A tyrosine on a surface loop anchors the site examined here on a TRM5/TYW2-like methyltransferase domain-containing protein from Roseobacteraceae. Near it lie a helix with exposed nonpolar side chains and loops bearing an arginine and a tryptophan. All structures and binding outcomes below were predicted computationally, and none was measured.

Target sequence: MTDLANTAQPSIKSRGLRFPKAAFMTPAMRTALRKDTYENTLVTACNRTALPEDTVLDIGAGIGAVSATLAKQQNVKMVHAVEANPELATYLTNMFALNGIENASVISGALGKRKSTVDFHLRKNPALSSLVARDDSPAGTVEKIEVQNAKTLMKELSPTVVVIDIQGSEADLIPDLDLSGLRAAVVKLHPKWIGPEGVNAVFAAMMEAGLNYNARGSNGKVVSFRRTWPTA

Starting minibinder, 75 residues: MALRELRTADPRVVIFQDPRVGSLVLRREEDGFDIVETQPLSPDDADAGLTQEERTEANREFVRGLQEYLERRAA

Structure prediction before any mutation:
Amino acid sequence: MTDLANTAQPSIKSRGLRFPKAAFMTPAMRTALRKDTYENTLVTACNRTALPEDTVLDIGAGIGAVSATLAKQQNVKMVHAVEANPELATYLTNMFALNGIENASVISGALGKRKSTVDFHLRKNPALSSLVARDDSPAGTVEKIEVQNAKTLMKELSPTVVVIDIQGSEADLIPDLDLSGLRAAVVKLHPKWIGPEGVNAVFAAMMEAGLNYNARGSNGKVVSFRRTWPTA
Amino acid sequence: MALRELRTADPRVVIFQDPRVGSLVLRREEDGFDIVETQPLSPDDADAGLTQEERTEANREFVRGLQEYLERRAA
């Protein structure tokens, strides 16, 4: 009977999804999950964007709020959840299984120009873990992680929607992505870390790829882009 | 109508508006910069009466204006 204990694993229900409890969850994270407010702005923008025929690449998937919402509740064709933090990548696999999600996969690692190994700054709040050292969130540990070739991954997966929430690396990553196949993109910007130059680089890359700023789908630092406009 | 860059009573806040696109509200914070609001200026993008090409060009004009502002802030 011990094998059945995994189905009774302690969890927090949030927006109809079950989130396995984990030691890295702060009281604030647990409270936001219980109140159905965890990552609400990003989840809402992604819900407004995704369609059943989409293949979604969720870069910086975290604990899976966006990925699981799109896979289970919007019932998109497929979600590929990319997560650089190895602990969160393992968490995502368990979280998808707990929710009976079969139209999602987990890709552990960062994305970049070439396959390599880099330092990753682990923080007490996993959502603040990043490739970038930051003064307002003291680093706990630095670990080596794999970097996958972003252009190769985009080609292999052929996503139609990309979601990006990667704590200050978005301005470096987005210009390296092949955006030509995207119908839409949702980016949580971090202007404090990427500055006006970084915000400019994100908008420039989207414009060059033919992805228009979609004000209706945006809220604050969560900015939405789309290739074509609704028709009558 | 065209892209407008509006100043407010708070000198750290600027508003970029174009009824063909939407608005962005930008604020300089402590040692940084923030996007504090994004929203459409009309209830439905389809009601703009523009072709796909016209909406795309208006969008490009909006983004270029934003880029010019961001470049000045970087200087």
């Amino acid at each position: 009977m011990t094998d059945l204990a995994n189905t009774a694993q302690p969890s927090i229900k949030s927006r109809g999804l079950r989130f396995p409890k984990a030691a890295f969850m702060t009281p604030a994270m647990r409270t936001a999950l219980r109140k159905d407010t965890y990552e609400n702005t990003l989840v809402t923008a992604c819900n407004r964007t995704a369609l059943p025929e989409d293949t979604v690449l969720d870069i910086g998937a975290g604990i899976g709020a966006v990925s699981a919402t799109l896979a289970k509740q919007q019932n998109v064709k497929m979600v590929h959840a990319v997560e650089a933090n190895p602990e969160l990548a393992t968490y995502l696999t368990n979280m998808f299984a707990l929710n009976g999600i079969e139209n999602a996969s987990v890709i552990s690692g960062a994305l970049g120009k070439r396959k390599s190994t880099v330092d990753f700054h682990l923080r007490k709040n996993p959502a603040l873990s990043s490739l970038v050292a930051r003064d307002d969130s003291p680093a706990g540990t630095v670990e080596k992680i794999e970097v996958q070739n972003a252009k190769t991954l985009m080609k292999e997966l052929s996503p139609t929607v990309v979601v990006i929430d990667i704590q200050g690396s978005e301005a470096d990553l987005i210009p390296d992505l092949d955006l030509s196949g995207l119908r839409a993109a949702v980016v949580k910007l971090h202007p404090k870390w990427i500055g006006p130059e970084g915000v400019n680089a994100v908008f420039a890359a989207m414009m060059e790829a033919g992805l228009n700023y979609n004000a209706r789908g945006s809220n604050g630092k969560v900015v939405s882009f789309r290739r074509t406009w609704p028709t009558a | 109508m065209a892209l407008r860059e509006l100043r407010t009573a708070d000198p750290r806040v600027v508003i970029f508006q174009d009824p063909r696109v939407g608005s962005l509200v930008l604020r300089r914070e402590e040692d940084g910069f923030d996007i504090v609001e994004t929203q459409p200026l009309s209830p439905d993008d389809a009601d703009a009466g523009l072709t796909q090409e016209e909406r795309t060009e208006a969008n490009r004009e909006f983004v270029r204006g934003l880029q010019e502002y961001l470049e000045r802030r970087a200087a």

Residues numbered up to 75 below are the binder's, and all higher numbers are the target's. In the starting model, binder Val21, Leu24, Thr38, Asn59 and Phe62 surrounded that tyrosine, Tyr213. The binder's fourth strand ran past target Pro191 and Gly220, while its helix stretched from target Trp229 across Met207 and Phe203 to Pro196. Each design was built on and compared with the reference, the best design up to that point.

Design 1, V21K+I35T+S42E+V63I, was predicted to impair binding severely. Lys21 only grazed Tyr213, where valine had rested, and Glu42 lost the backbone hydrogen bond to Arg216. Thr35 kept Pro191 but traded Gly220 for Lys221, while Ile63 added Tyr213 to its contacts with Phe203 and Met207. Binder Leu24 and Phe33 also lost nonpolar contacts, so the more polar strands may have seated poorly.

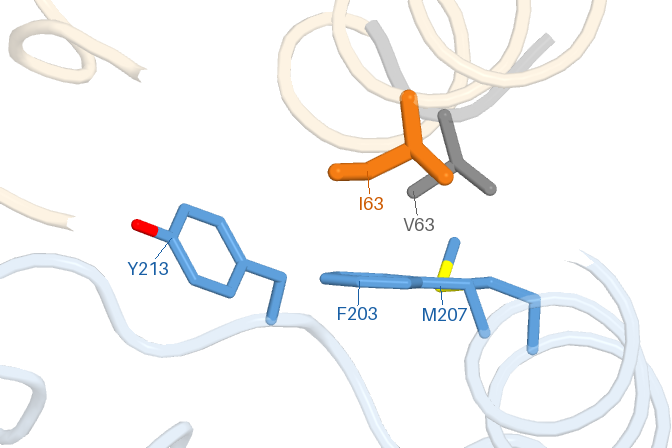
V63I beside target Phe203, Met207 and Tyr213, with the old side chain gray, the new one orange and target residues blue. In every panel, a dashed line is a polar contact in that particular model; the discussion ignores those that don't recur across predictions.

Design 2, E37S+F62Y, was computed to be unfavorable. Strand position 37 remained at the fringe of Gly220, and helix residue Tyr62 lay against Tyr213 as phenylalanine had. Binder Asp34 no longer leaned on Lys221, but the contacts offered no clear explanation.

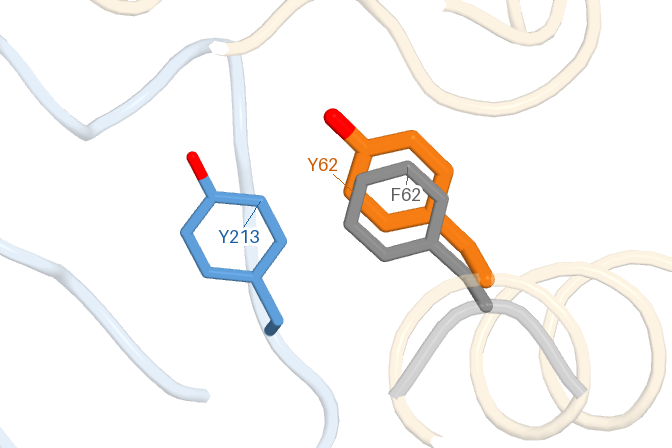
F62Y next to target Tyr213.

In design 3, A9E+R55F, predicted binding was reduced. Loop position 9 had no lasting contact with the target in either form. On the helix, Phe55 retained Trp229 and added Asn212, and binder Gln52 reached Thr228. These added contacts did not account for the decline.

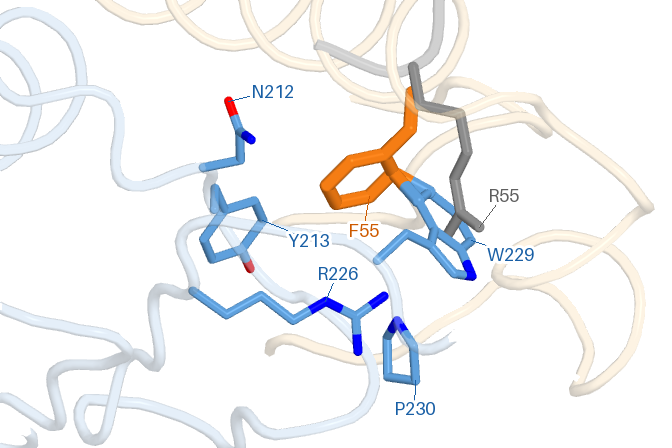
R55F among target Asn212, Tyr213 and Trp229.

Design 4, V21L+I35S+Q52F+R73V, was expected to hurt greatly. The binder could not be placed reliably, so no new contacts could be read. The original residues had spanned the site: Val21 on Tyr213, Ile35 on Pro191 and Gly220, Gln52 on Trp229, and Arg73 on Pro196. Serine removes most of isoleucine's nonpolar surface, and phenylalanine cannot make glutamine's side-chain hydrogen bond, but no single cause was isolated.

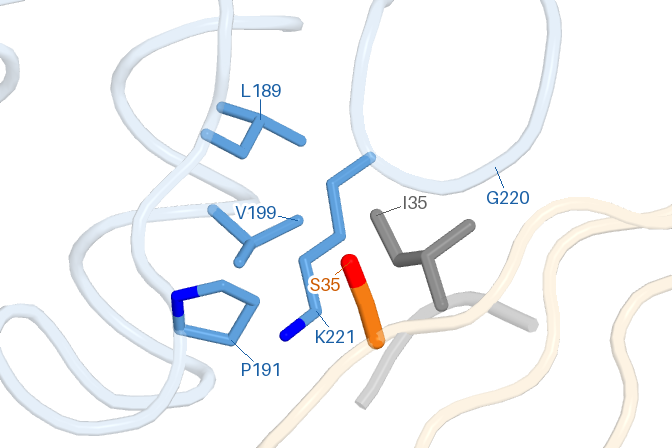
I35S with target Leu189, Pro191 and Gly220.

Design 5, F33L+R55Q, was predicted to destabilize the complex. On the fourth strand, Phe33 had covered Pro191, Gly195 and Val199, whereas Leu33 only brushed Pro191 and Lys192. Gln55 stayed against Trp229. In this combination the smaller leucine apparently failed to settle onto the target helix, and binder Asp34 also lost its packing against Lys221.

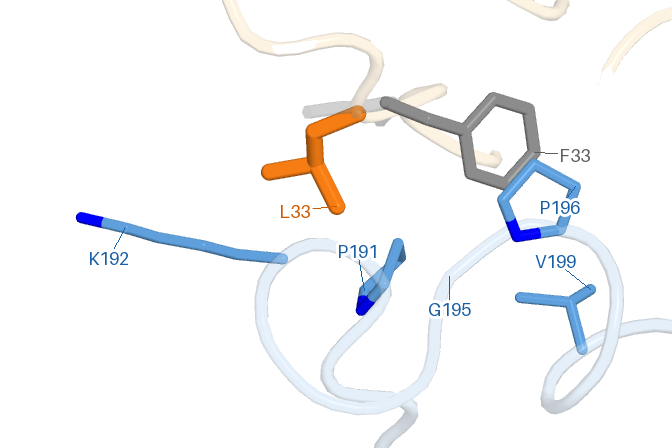
F33L near target Pro191, Lys192, Gly195 and Val199.

Design 6, T38Q+Q67L, was predicted to improve binding and became the reference. Thr38 had hydrogen-bonded to the backbone of Asn219 and Gly220. The longer Gln38 bonded to the backbone of Gly220 and Val222 and also to Tyr213, as suits an amide that can both donate and accept. On the helix, Leu67 replaced glutamine's hydrogen bond to Asn200 with one from its backbone and extended onto nonpolar Phe203 and Ala204. Either mutation, or both, could have supplied the gain.

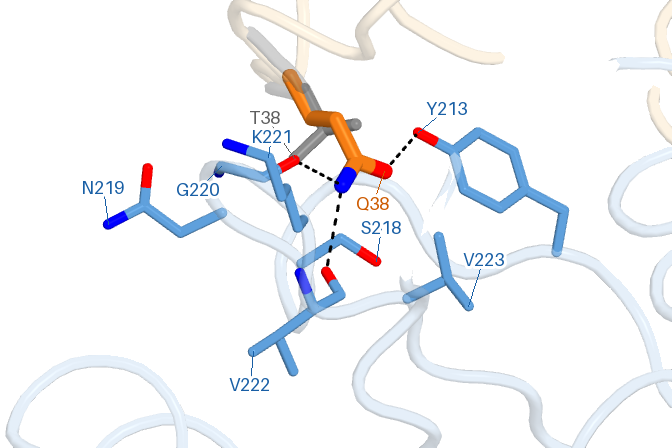
T38Q with target Tyr213, Asn219, Gly220 and Val222.

Design 7, L24S+L70I, was expected to hurt. The binder shifted on the target. Strand residue Ser24 exchanged leucine's nonpolar contact with Tyr213 for a hydrogen bond, while Gln38 lost its own bond to that tyrosine. Near the end of the helix, Ile70 held only Pro196, where leucine had also reached Val199 and Asn200. Isoleucine branches closer to the backbone and may have fitted less well, though the shift blurred cause and effect.

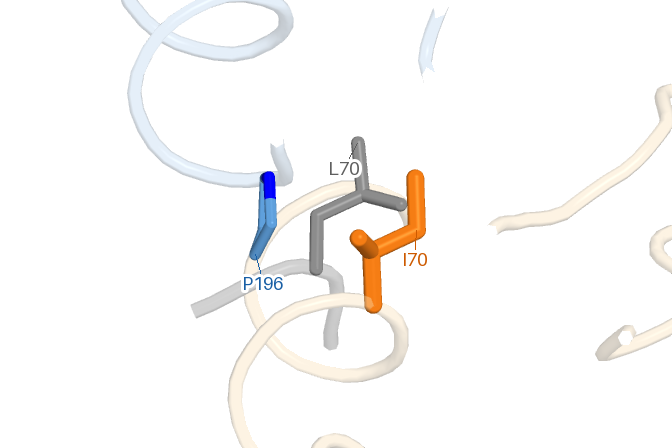
L70I at target Pro196, with the old binder laid onto the new pose.

With design 8, R60A+A74V, predicted binding was essentially unchanged, and the reference stayed. Ala60 gave up arginine's hydrogen bond to the Met207 backbone and nearly all contact with that residue. Val74 met Glu197 just as alanine had. Unless the two effects cancelled, neither helix position depended much on its side chain.

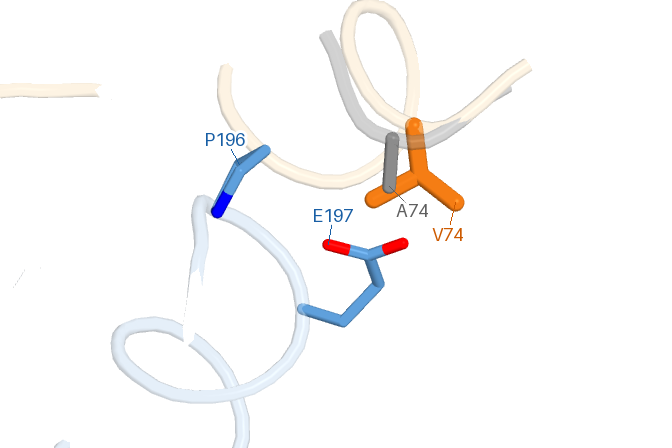
A74V beside target Pro196 and Glu197.

Design 9, Q38N+A46P, was computed to be neutral and was not kept. Although shorter by one carbon, Asn38 preserved the hydrogen bonds to Tyr213 and to the backbone of Gly220 and Val222. Loop residue Pro46 came just within reach of Arg216. The amide at position 38 seemed to matter more than the exact length of the side chain.

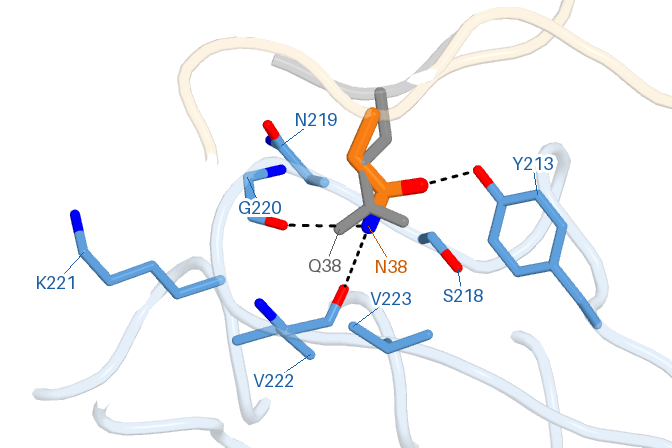
Q38N with target Tyr213, Gly220 and Val222.

Design 10, R55K+R60Y, was expected neither to help nor to hurt, leaving the reference in place. Lys55 lay along Trp229 as arginine had. Tyr60 kept contact with Met207 but not the hydrogen bond to its backbone, again suggesting that this bond was dispensable.

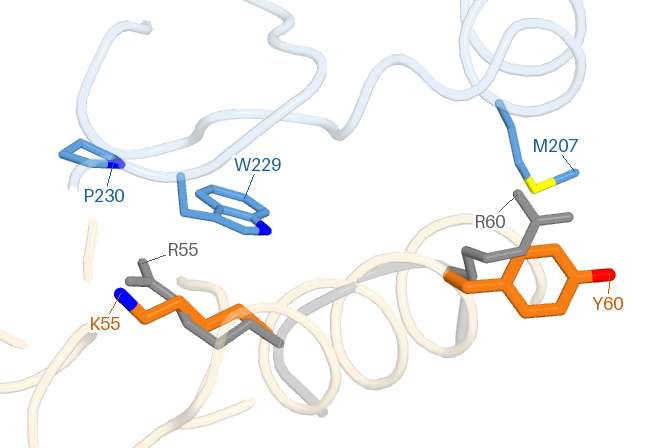
R55K+R60Y near target Met207, Trp229 and Pro230.

Design 11, F33I+N59Y, was predicted to destabilize the complex severely. No dependable arrangement of the two chains emerged. In the reference, Phe33 had rested on Gly195, Pro196 and Val199, and Asn59 had sat among Asn212, Tyr213 and Trp229, bonding to the Tyr213 backbone. A tyrosine may have been too bulky for that niche, although the branched Ile33 could also have been responsible.

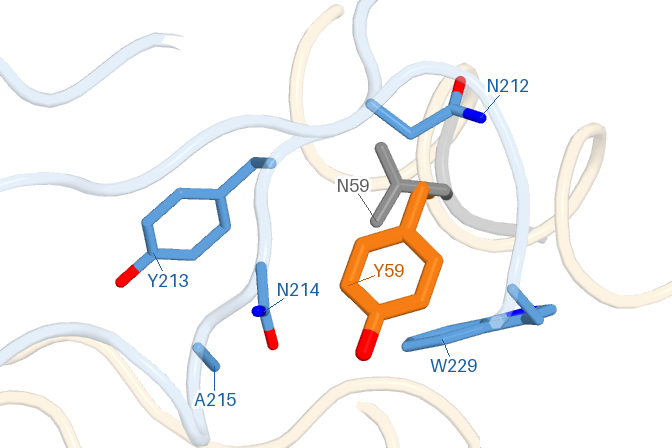
N59Y among target Asn212, Tyr213 and Trp229.

For design 12, A46F+L70S, predicted binding was sharply reduced. Ser70 made a hydrogen bond to Asn200 but abandoned Pro196 and Val199, and neighboring Leu67 lost both Phe203 and its backbone bond to Asn200. Phe46, at a previously unengaged loop position, reached Thr231 and Ala232. As in design 7, the decline coincided with poorer coverage of the target helix by position 70, which suggested a need for leucine's reach.

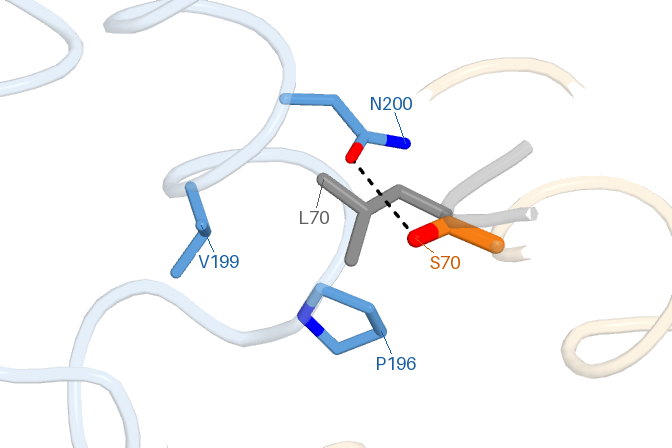
L70S facing target Pro196, Val199 and Asn200.

Design 13, F33L+Q39R, was computed to be favorable and was carried forward as the reference. Leu33 let go of Gly195 but held Pro196 and Val199, and nearby Ile35 gained Leu189. Arg39, like the glutamine before it, only skimmed Ala215. The same leucine had missed Val199 in design 5, with a different background and partner mutation, so its fit appeared to depend on context. Closer nonpolar packing along the strand was a plausible source of the gain, but a contribution from Arg39 could not be excluded.

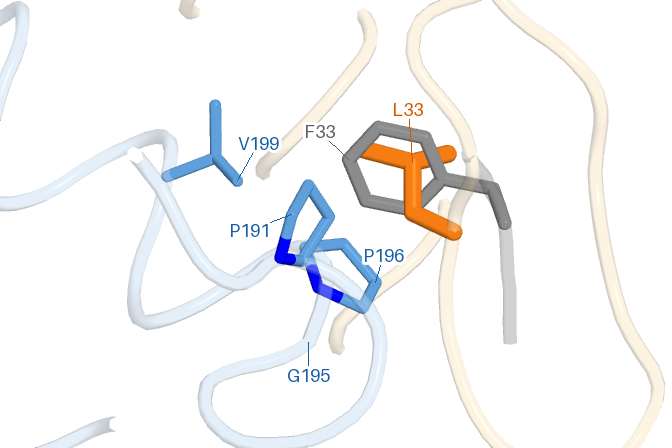
F33L with target Pro191, Gly195, Pro196 and Val199.

Design 14, Q52E+R73I, left predicted binding about the same and was set aside. Glu52 stayed against Trp229 but lost the hydrogen bond to its backbone, while binder Thr56 gained a bond to that tryptophan, perhaps in compensation. Ile73 touched Pro196 as arginine had, suggesting that this contact required no charge.

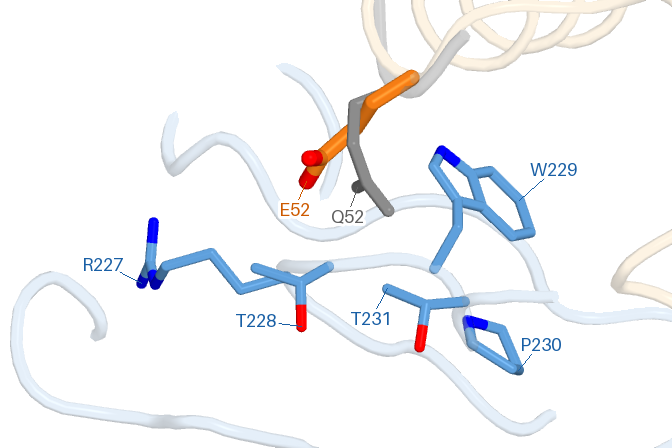
Q52E beside target Thr228, Trp229 and Pro230.

Design 15, P43E+R55K+T56S+L66N, was computed to be highly unfavorable. Glu43 remained marginal to Arg216, Lys55 kept Trp229, and Ser56 gained a hydrogen bond to Asn212. At helix position 66, leucine had lain against Phe203, but asparagine bonded to Asn200 instead. Binder Leu33 and Ile35 also lost Val199 and Leu189, respectively. Since R55K had been tolerated in design 10 and position 43 hardly engaged the target, the polar residue at 66 was the likeliest cause, though it was not tested alone.

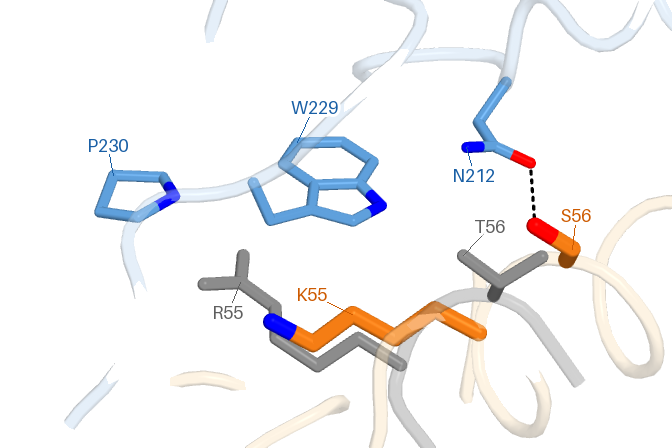
R55K+T56S near target Asn212, Trp229 and Pro230.

Design 16, L24H+E71R, was predicted to impair binding greatly. Leu24 had only a glancing contact with Tyr213 in this reference, whereas His24 pressed against it and formed a hydrogen bond. Position 71 stayed at the edge of Asn200. Meanwhile Leu33 lost Val199, and Ile35 lost Leu189 and Pro191. As with serine in design 7, a polar residue at 24 gained a bond to the tyrosine while nonpolar contacts disappeared elsewhere, possibly because it altered how the sheet sat.

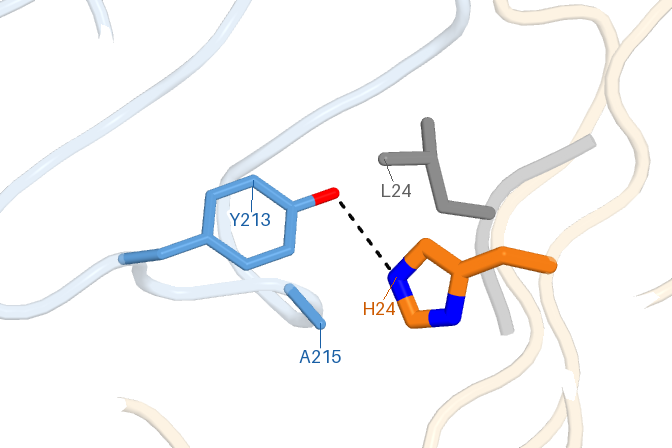
L24H next to target Tyr213 and Ala215.

In design 17, Q38T+L67Q, predicted binding was much reduced. This pair undid design 6 in the newer background. Thr38 returned to the backbone of Asn219 and Gly220, giving up the bonds to Tyr213 and Val222. Gln67 bonded to Asn200 but left Phe203, and Leu33 slipped off Val199. The reversal supported the value of Gln38 and Leu67 together, without separating their contributions.

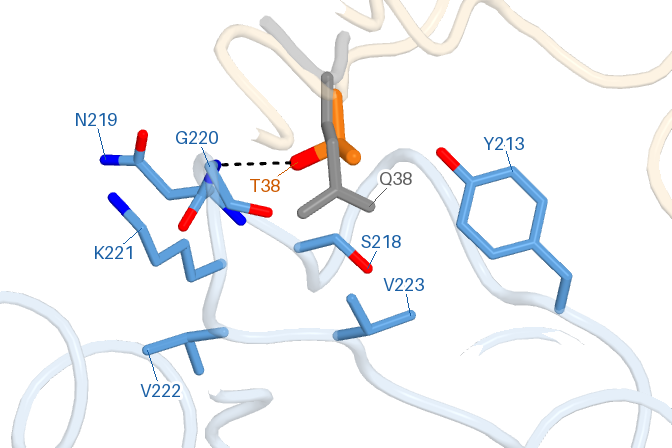
Q38T with target Tyr213, Asn219, Gly220 and Val222.

Design 18, L41P+R55Q+N59S+R73I, was predicted to stabilize the complex and became the reference. Loop residue Pro41 met Arg216, where leucine had made no steady contact, and binder Asp47 formed a salt bridge to that arginine as Ser42 lost its backbone bond to it. The small Ser59 kept Trp229 and the hydrogen bond to the Tyr213 backbone, while shedding packing against Asn212 and Tyr213. Gln55 and Ile73 preserved the contacts with Trp229 and Pro196, and Leu33 gained packing and a backbone-to-backbone bond with Pro191. Proline may have stiffened the loop in a useful shape, but the gain belonged to the four mutations together.

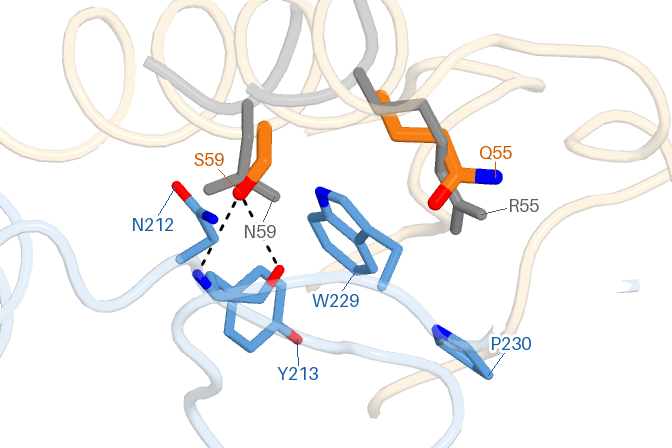
N59S+R55Q among target Asn212, Tyr213 and Trp229.

Design 18 was the best overall, with predicted binding far better than at the start and a confidently modelled interface. It carried F33L+T38Q+Q39R+L41P+R55Q+N59S+Q67L+R73I, accumulated from designs 6, 13 and 18.

Final sequence: MALRELRTADPRVVIFQDPRVGSLVLRREEDGLDIVEQRPPSPDDADAGLTQEEQTEASREFVRGLLEYLERIAA

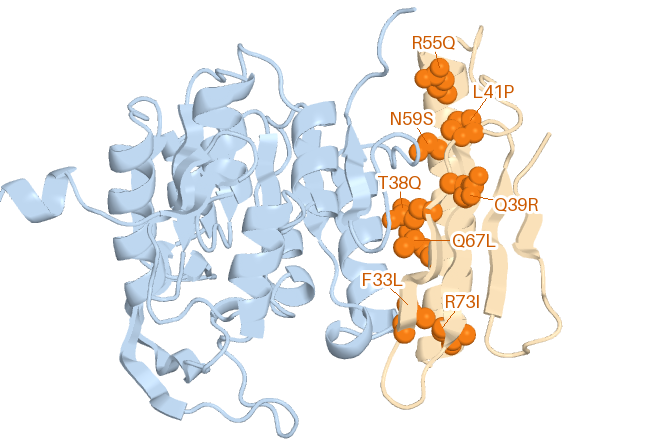
The final complex, with the target pale blue, the binder pale orange and side chains that differ from the start as orange spheres.

Taken together, the predictions favored continuous nonpolar cover over the target helix and the patch beside it. Binder Val63, Leu66, Leu67 and Leu70 covered the stretch from Met207 through Phe203 to Pro196, while Leu33 and Ile35 covered Leu189, Pro191 and Val199. Around Tyr213, the favored arrangement combined nonpolar residues at 21, 24 and 62 with specific hydrogen bonds. These came from an amide at 38, glutamine or asparagine, linking the tyrosine to the Gly220 and Val222 backbone, and from a compact polar residue at 59, serine or asparagine. In the best design, Arg216 was met by prolines at 40 and 41 and an aspartate at 47. Positions 55, 60, 73 and 74 appeared more permissive.

Because mutations always came in groups, the warnings about single positions remained inferences. The predictions disfavored designs with polar residues at 21, 24, 35, 66 or 70, isoleucine at 70, or a bulky ring at 59. Above all, they disfavored gaining a hydrogen bond to Tyr213 or Asn200 at the expense of the surrounding nonpolar contact.